A flat strand surface offers a binder little to enclose, so greasy side chains must be covered and neighbouring polar groups given partners within the same thin layer. That is the problem posed by this site on a DUF4926 domain-containing protein from Bacteroidota, where isoleucines, tyrosines, threonine and glycines spread across strands and adjoining loops. The binder is a nanobody. Every structure and binding effect described here comes from a prediction model and is presumably a reasonable guess, but none is measured.

Target sequence: MSIYSFKELKLKAGDIIYMQNENGEGITGIFEDYNSSQETFRFQNYSNGKNEIIQIEKLQSISRG

Starting nanobody: QVKLQESGGGLVQPGGSLRLSCASSVPTSNILIMGWYRQAPGKQRELVAGIARSGIPEYADSVKGRFTISRDDAKNTVFLQMNSLTTEDTAVYYCNAVLRVGGEINWYWGQGTQVTVSS

Backbone model:
């Protein structure tokens, strides 16, 4: 997924996000913040309660809930 | 502060139905996502179903098509309709809510309600 398309979402902390990871697996998360220098973002995975960091380029898709 | 109270658990035969309720002490319209987890003896707690404030639901693969999550913000309550129950559904079911308090994302849990599916 492109960095440009991700930034256009203008995600804010607490936004519910629905993603497909690089394997096409669906993930529901609670967005926390974006790291521009590493092009990553942090979220809490609703399926397991864990804090995770993901690289934007590795996502297949993301949408705001 | 935030209190979640489950009800509707019990003993039911395979193929039967139960409806769980979770009443919230705070307006559910302010909750980002609510849902149900379950834990069987000796297993890890797992997500069963969740429903975002937008109304978009999600389900674990094992319950899809059999369980329906819904929310009624007028009653500050989330429901889980469980149909076609099997012994594999036996667990303690926990209500969960995620909301933003003081700028932080906080997770809240109920005390759980037992669901037992047995012939």
């Amino acid at each position: 997924m492109s960095i440009y398309s991700f930034k256009e979402l203008k995600l804010k902390a607490g936004d519910i996000i629905y993603m497909q990871n690089e394997n096409g697996e669906g993930i529901t998360g609670i967005f926390e913040d974006y790291n521009s220098s590493q092009e990553t973002f942090r979220f809490q995975n609703y399926s397991n309660g864990k804090n995770e960091i993901i690289q934007i380029e590795k996502l297949q898709s993301i949408s705001r809930g | 502060q935030v209190k979640l109270q489950e009800s509707g658990g019990g003993l039911v035969q395979p193929g039967g139905s139960l409806r769980l309720s979770c009443a919230s002490s705070v307006p559910t319209s302010n909750i980002l996502i609510m849902g149900w987890y379950r834990q069987a003896p000796g297993k890890q707690r797992e997500l069963v179903a969740g429903i975002a404030r937008s109304g978009i639901p999600e389900y674990a693969d094992s319950v899809k098509g059999r369980f329906t999550i819904s929310r009624d913000d007028a009653k500050n309550t989330v429901f889980l309709q469980m149909n076609s129950l099997t012994t594999e559904d036996t667990a303690v079911y926990y209500c969960n809510a995620v909301l933003r308090v003081g700028g932080e994302i906080n997770w809240y849990w109920g005390q759980g309600t037992q669901v037992t599916v047995s012939s």

Numbering runs sequentially along each chain, without an antibody scheme. At the start, binder Ile33, Gly35, Tyr37, Leu47, Asn96, Val98 and Trp107 surround target Tyr46, while CDR1 and CDR2 lie over target Ile16, Tyr18 and Thr28. Each step mutates the template, meaning the best design so far, and is compared with it.

Step 1 puts serine in place of Asn30 in CDR1, with tyrosine in place of Leu99 and arginine in place of Gly102 in CDR3. None of the old residues has a steady hold on the target. Predicted affinity is essentially unchanged, and the template stays. The new residues find no lasting partner either, which probably explains the indifference, although binder Leu32 slips off target Ile16.

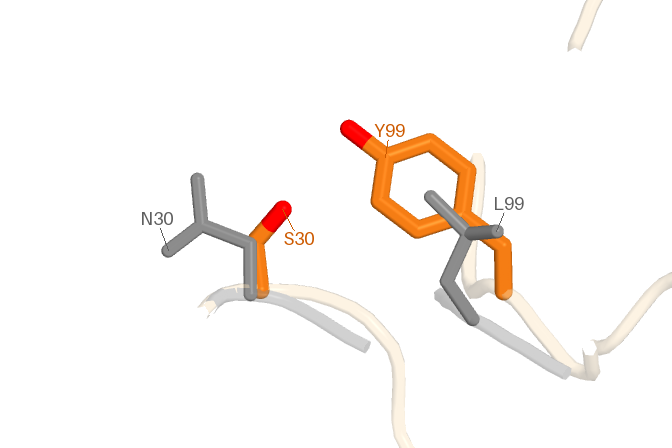
Serine in place of Asn30 and tyrosine in place of Leu99, with old side chains gray and new ones orange; target residues, blue in close-ups, are too distant to appear here. The close-ups each come from a single predicted structure, whose polar contacts are dashed; the text counts only contacts that most of the models share.

Step 2 tries arginine in place of Leu32 in CDR1 and phenylalanine in place of Gly50 in CDR2. The leucine rests on target Gly14 and Ile16, and the glycine grazes target Tyr46. Predicted affinity falls. No reliable pose emerges, so the cause is a guess: charge may suit the nonpolar patch poorly, or the ring may crowd the tyrosine.

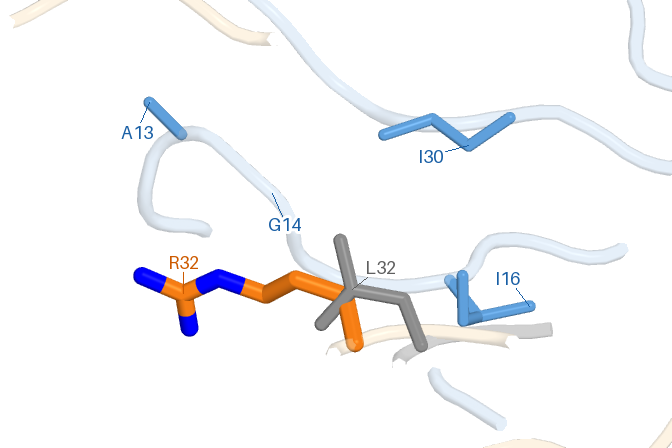
Arginine in place of Leu32, beside target Ala13, Gly14, Ile16 and Ile30.

Step 3 makes two CDR1 mutations: alanine in place of Leu32, which covers target Gly14 and Ile16, and phenylalanine in place of Met34, which just reaches target Tyr46. The pair lowers predicted affinity. The complex is uncertain, and either lost nonpolar cover at 32 or added bulk at 34 could be responsible.

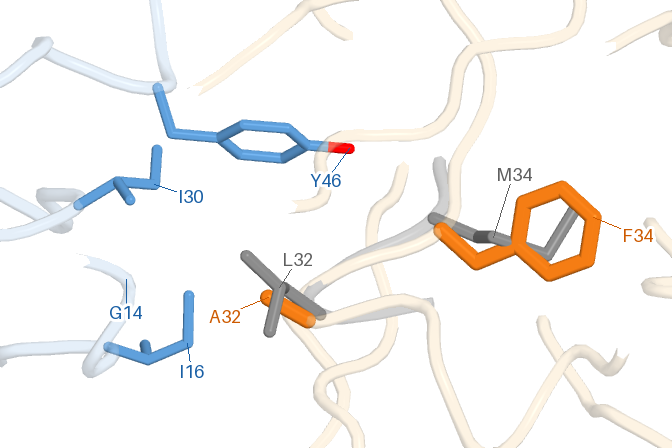
Alanine in place of Leu32 and phenylalanine in place of Met34, with target Gly14, Ile16, Ile30 and Tyr46.

Step 4 brings phenylalanine in place of Ala52 in CDR2 and leucine in place of Ile105 in CDR3. The alanine touches target Ile16, while the isoleucine lies against target Ile30 and Gln44. Predicted affinity falls steeply. The nanobody cannot be placed with confidence; a ring may be too large at 52, but the reshaped side chain at 105 could also matter.

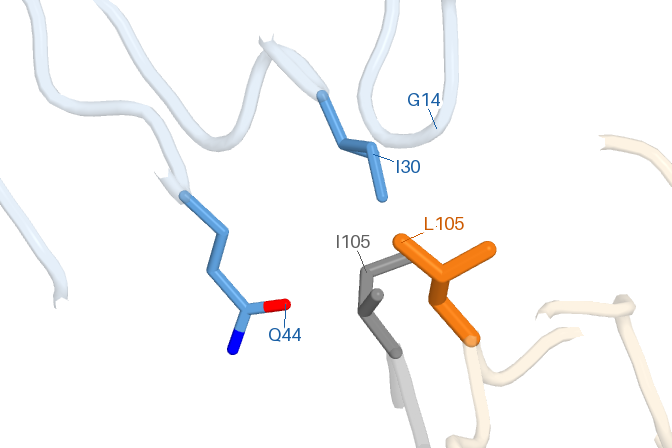
Leucine in place of Ile105, near target Gly14, Ile30 and Gln44.

Step 5 is a single CDR3 mutation, phenylalanine in place of Trp107. The tryptophan hydrogen-bonds to target Gln44 and leans on target Tyr46 and Gly49. The result is a fall in predicted affinity. Phenylalanine keeps the packing but has no ring NH to donate. Binder Gly35 and Asn96 also lose their hydrogen bonds to target Tyr46, and binder Leu32 leaves target Ile16, suggesting that the larger indole helps seat its neighbours.

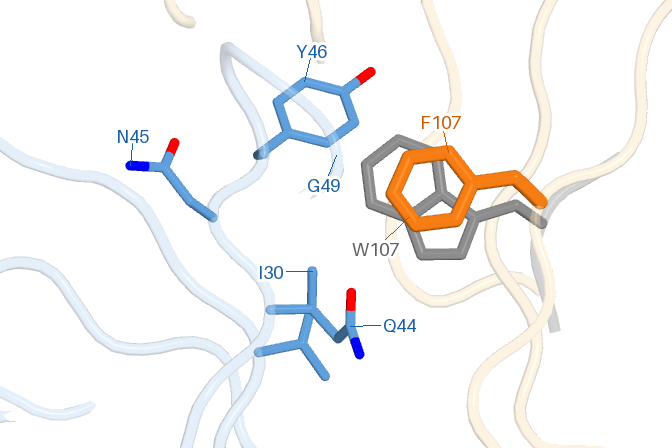
Phenylalanine in place of Trp107, among target Ile30, Gln44, Asn45, Tyr46 and Gly49.

Step 6 combines leucine in place of Ile33 with isoleucine in place of Ala52. Both old residues touch target Ile16, and Ile33 also meets target Tyr46. Predicted affinity drops sharply. There is no dependable structure to inspect, though branching may matter at either position, since isoleucine carries its bulk closer to the backbone than leucine does.

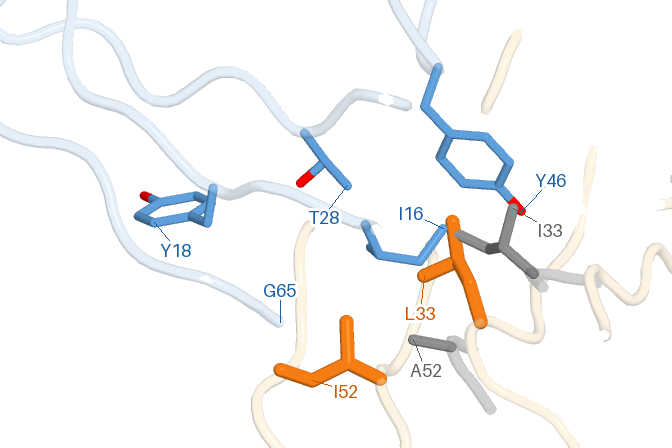
Leucine in place of Ile33 and isoleucine in place of Ala52, with target Ile16, Tyr18, Thr28 and Tyr46.

Step 7 sets isoleucine in place of Leu32, glutamine in place of Gly50 and histidine in place of Asn96. The leucine covers target Gly14 and Ile16, the glycine skims target Tyr46, and the CDR3 asparagine hydrogen-bonds to that tyrosine. A large fall in predicted affinity follows. The pose is unresolved, and crowding around the tyrosine is plausible, but no single mutation can be blamed.

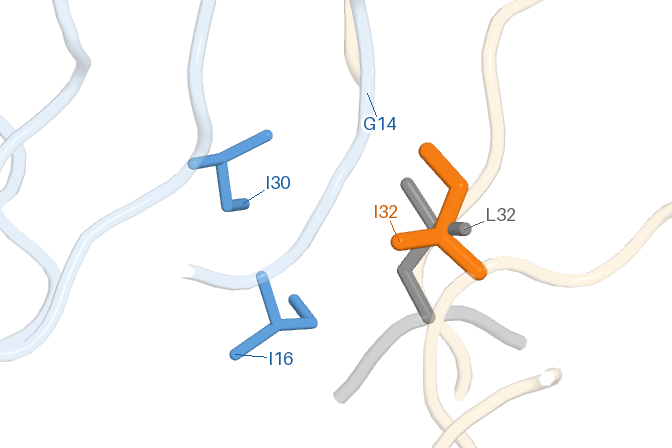
Isoleucine in place of Leu32, next to target Gly14, Ile16 and Ile30.

Step 8 has only leucine in place of Asn96, the hydrogen-bond partner of target Tyr46. Predicted affinity falls a long way. No trustworthy pose results, but leucine is close to asparagine in size and shape, so the likely cost is the missing amide, which would leave the tyrosine facing hydrocarbon where it had a polar partner.

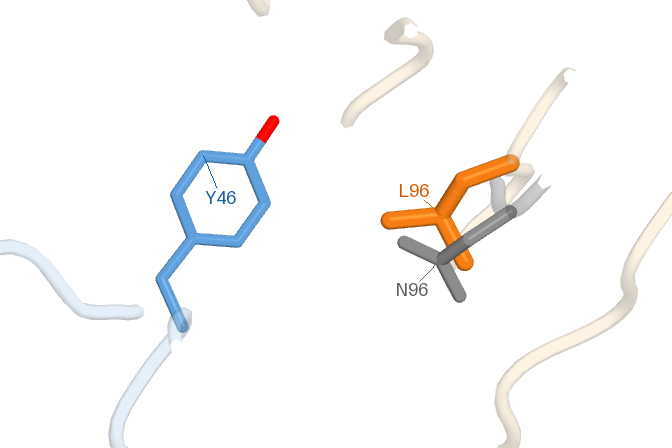
Leucine in place of Asn96, with target Tyr46.

Step 9 introduces serine in place of Met34, a CDR1 residue in marginal contact with target Tyr46. Predicted affinity rises, and this design becomes the template. Ser34 hydrogen-bonds to the tyrosine through its backbone, while binder Leu32 and Val98 lose touch with target Ile16 and Ile30, respectively. Because the bond comes from the main chain, the smaller side chain may act indirectly, letting CDR1 settle against the tyrosine.

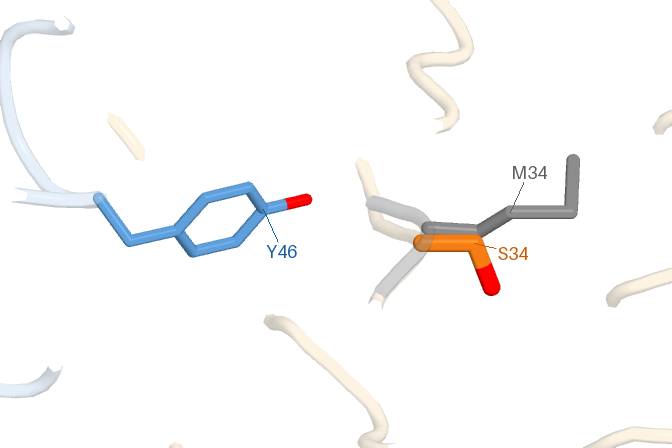
Serine in place of Met34, with target Tyr46.

Step 10 pairs tyrosine in place of Ala52 with valine in place of Ile105. The alanine sits on target Ile16, and the isoleucine lies by target Ile30 and Gln44. Predicted affinity falls far below the template's. The binding mode is unclear. As in step 4, a ring at 52 arrives with a change at 105, so crowding cannot be separated from lost CDR3 packing.

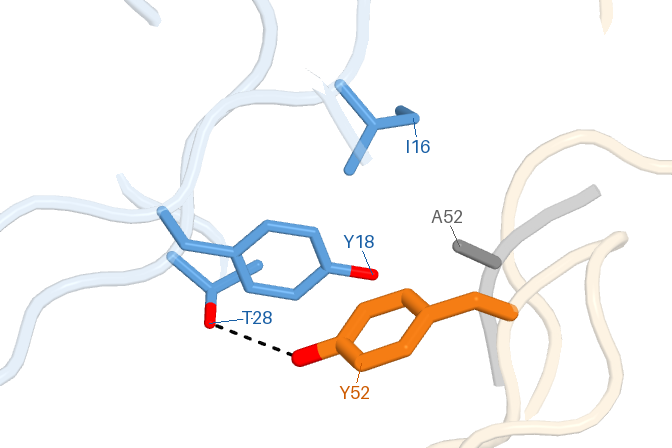
Tyrosine in place of Ala52, near target Ile16, Tyr18 and Thr28.

Step 11 uses aspartate in place of Glu58 in CDR2 and isoleucine in place of Arg100 in CDR3. The glutamate lies against target Thr28 and hydrogen-bonds to it, and the arginine bonds to the backbone of target Ala13. Together they raise predicted affinity, and both enter the template. Asp58 keeps the hydrogen bond without the packing, Ile100 only brushes target Ala13 and Gly14, and the backbone bond from binder Ser34 disappears. These contacts do not explain the gain, although a shorter acid may cost less flexibility to hold in position.

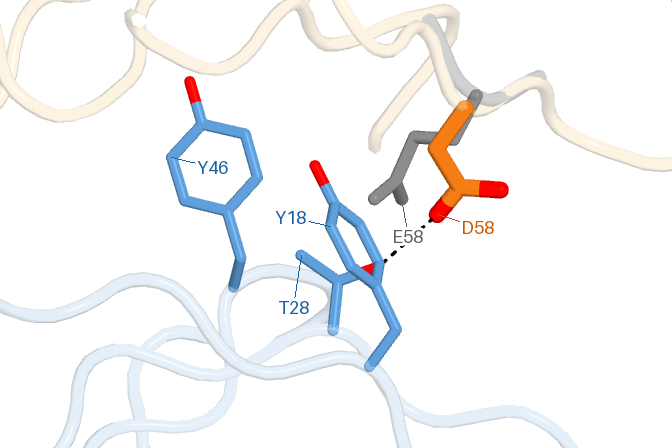
Aspartate in place of Glu58, with target Tyr18, Thr28 and Tyr46.

Step 12 puts leucine in place of Ala52, arginine in place of Pro57 and arginine in place of Ile100. The alanine touches target Ile16, the CDR2 proline has no steady partner, and the isoleucine hardly reaches target Ala13 and Gly14. Predicted affinity rises, and all three mutations are carried forward.

Leu52 spans target Ile16, Thr28 and Gly65. The restored Arg100 lies on target Gly14 and bonds to its backbone, while Arg57 makes no lasting contact. Binder Leu32 shifts from target Gly14 to Ile16, and binder Ser54 and Asp58 pick up target Gly65 and Tyr18, respectively. In exchange, binder Ile33 and Ile56 give up contacts with target Ile30 and Gly65. Leucine plausibly fills space that alanine leaves empty, but its share of the gain is not isolated.

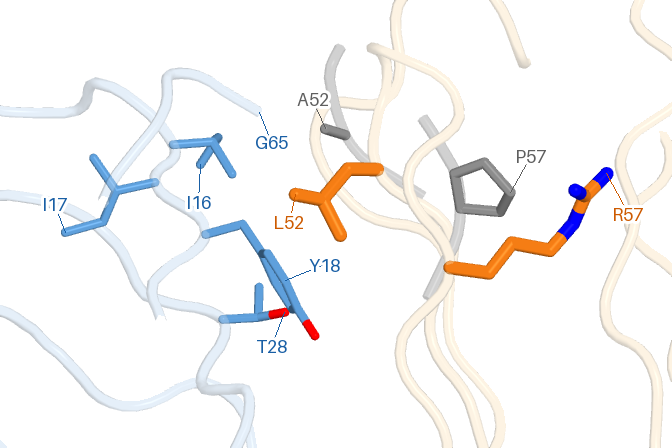
Leucine in place of Ala52 and arginine in place of Pro57, with target Ile16, Tyr18, Thr28 and Gly65.

Step 13 takes leucine in place of Ile33 and glutamate in place of Asp58. The isoleucine bridges target Ile16 and Tyr46, and the aspartate touches target Tyr18 while bonding to target Thr28. There is a steep fall in predicted affinity. Leu33 keeps target Tyr46 but trades Ile16 for Thr28, and Glu58 retains the hydrogen bond but loses target Tyr18. Either shift may hurt, though leucine at 33 also features in the fall at step 6.

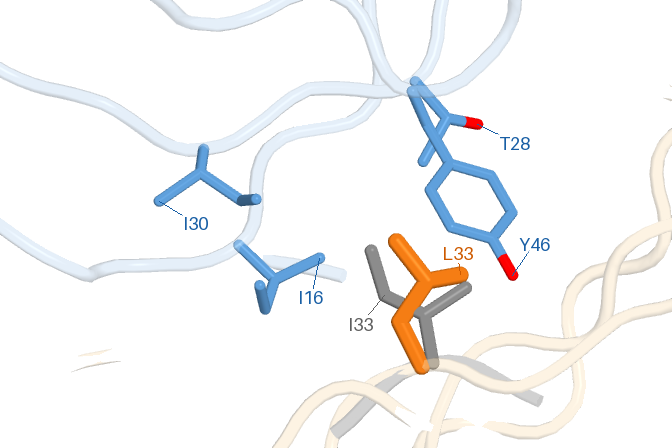
Leucine in place of Ile33, among target Ile16, Thr28, Ile30 and Tyr46.

Step 14 joins tyrosine in place of Gly35 to phenylalanine in place of Trp107. The glycine's backbone bonds to target Tyr46, and the tryptophan now covers target Ile30, Gln44, Tyr46 and Gly49. Predicted affinity falls heavily, and no clear pose remains. Phenylalanine is already unfavorable alone in step 5, and a ring at 35 may additionally take the space that the target's tyrosine needs.

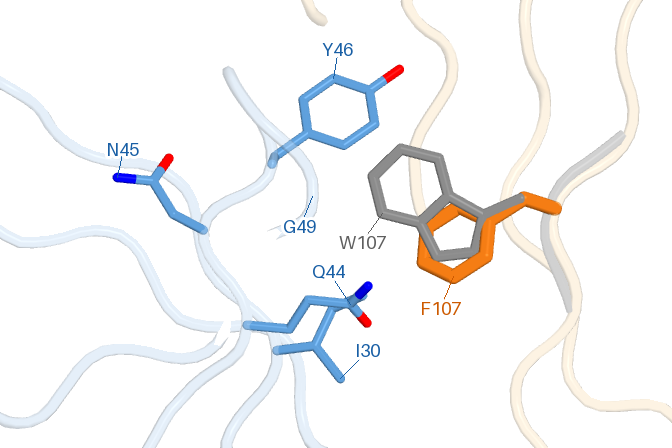
Phenylalanine in place of Trp107, laid onto the template's pose beside target Ile30, Gln44, Tyr46 and Gly49.

Step 15 tests tyrosine in place of Leu32, which rests on target Ile16. This one mutation sends predicted affinity sharply down. Without a credible complex the reason is tentative, but a broad ring tipped with a hydroxyl may fit this nonpolar spot much less well than leucine.

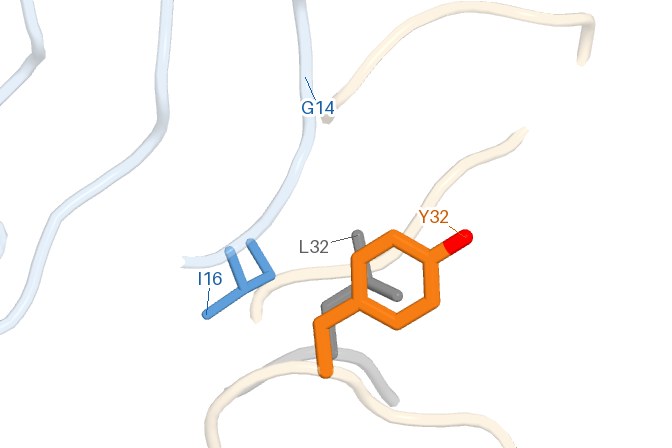
Tyrosine in place of Leu32, beside target Gly14 and Ile16.

Step 16 has isoleucine in place of Leu32 and glutamine in place of Gly50. The leucine contacts target Ile16, and the glycine lies just within reach of target Tyr46. Predicted affinity falls by a wide margin. Ile32 still touches target Ile16, and Gln50 lies against target Thr28 and Tyr46, hydrogen-bonding to the threonine. However, binder Leu52, Ser54 and Ile56 lose target Thr28, Gly65 and Tyr18, respectively. The glutamine may prop CDR2 away from the strands, costing more than its own contacts return.

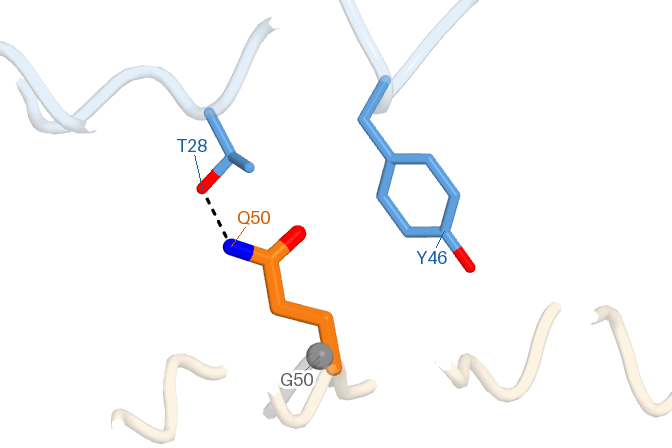
Glutamine in place of Gly50, with target Thr28 and Tyr46.

Step 17 combines tyrosine in place of Gly35, phenylalanine in place of Leu52 and aspartate in place of Ser54. The glycine bonds to target Tyr46, the leucine spans target Ile16, Thr28 and Gly65, and the serine also touches target Gly65. The fall in predicted affinity is large. With the pose uncertain, both rings are suspects for crowding, and the aspartate could be repelled by the carboxylate that ends the modelled target chain.

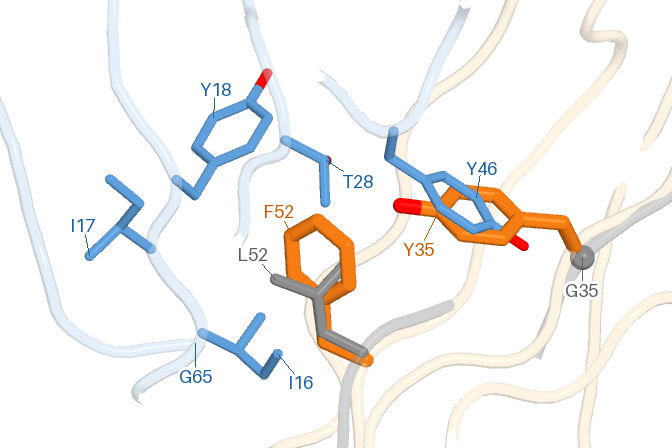
Phenylalanine in place of Leu52 and tyrosine in place of Gly35, laid onto the template's pose with target Ile16, Tyr18, Thr28, Tyr46 and Gly65.

The best design overall is the template from step 12, with a confidently modelled interface and predicted affinity far above the start. It carries serine in place of Met34, leucine in place of Ala52, arginine in place of Pro57 and aspartate in place of Glu58.

Final nanobody: QVKLQESGGGLVQPGGSLRLSCASSVPTSNILISGWYRQAPGKQRELVAGILRSGIRDYADSVKGRFTISRDDAKNTVFLQMNSLTTEDTAVYYCNAVLRVGGEINWYWGQGTQVTVSS

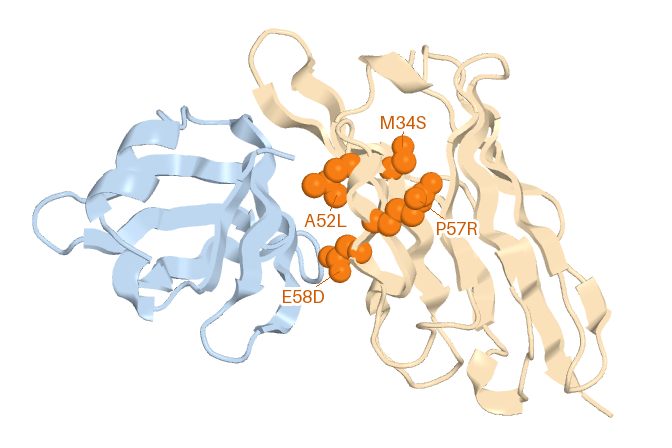
The whole final complex, with the target pale blue, the binder pale orange and side chains that differ from the start as orange spheres.

The predictions favor a binder that gives target Tyr46 both nonpolar walls and polar partners. Binder Ile33, Tyr37, Leu47, Val98 and Trp107 form the walls, Asn96 and the Gly35 backbone supply hydrogen bonds, and Tyr37 also bonds to the target's main chain. Single mutations support the amide at 96, the indole at 107 and a small serine at 34.

Across target Ile16, Tyr18 and Thr28, they favor leucines at binder positions 32 and 52 and a short acid at 58, with binder Arg100 and Ile105 covering the region around target Gly14 and Ile30. Apart from position 32, these preferences rest on combined mutations. The clearest things to avoid are leucine at 96, tyrosine at 32 and phenylalanine at 107. Aromatic rings at 52, leucine at 33 and bulky replacements for Gly35 or Gly50 also accompany lower predicted affinity every time they appear, though never alone.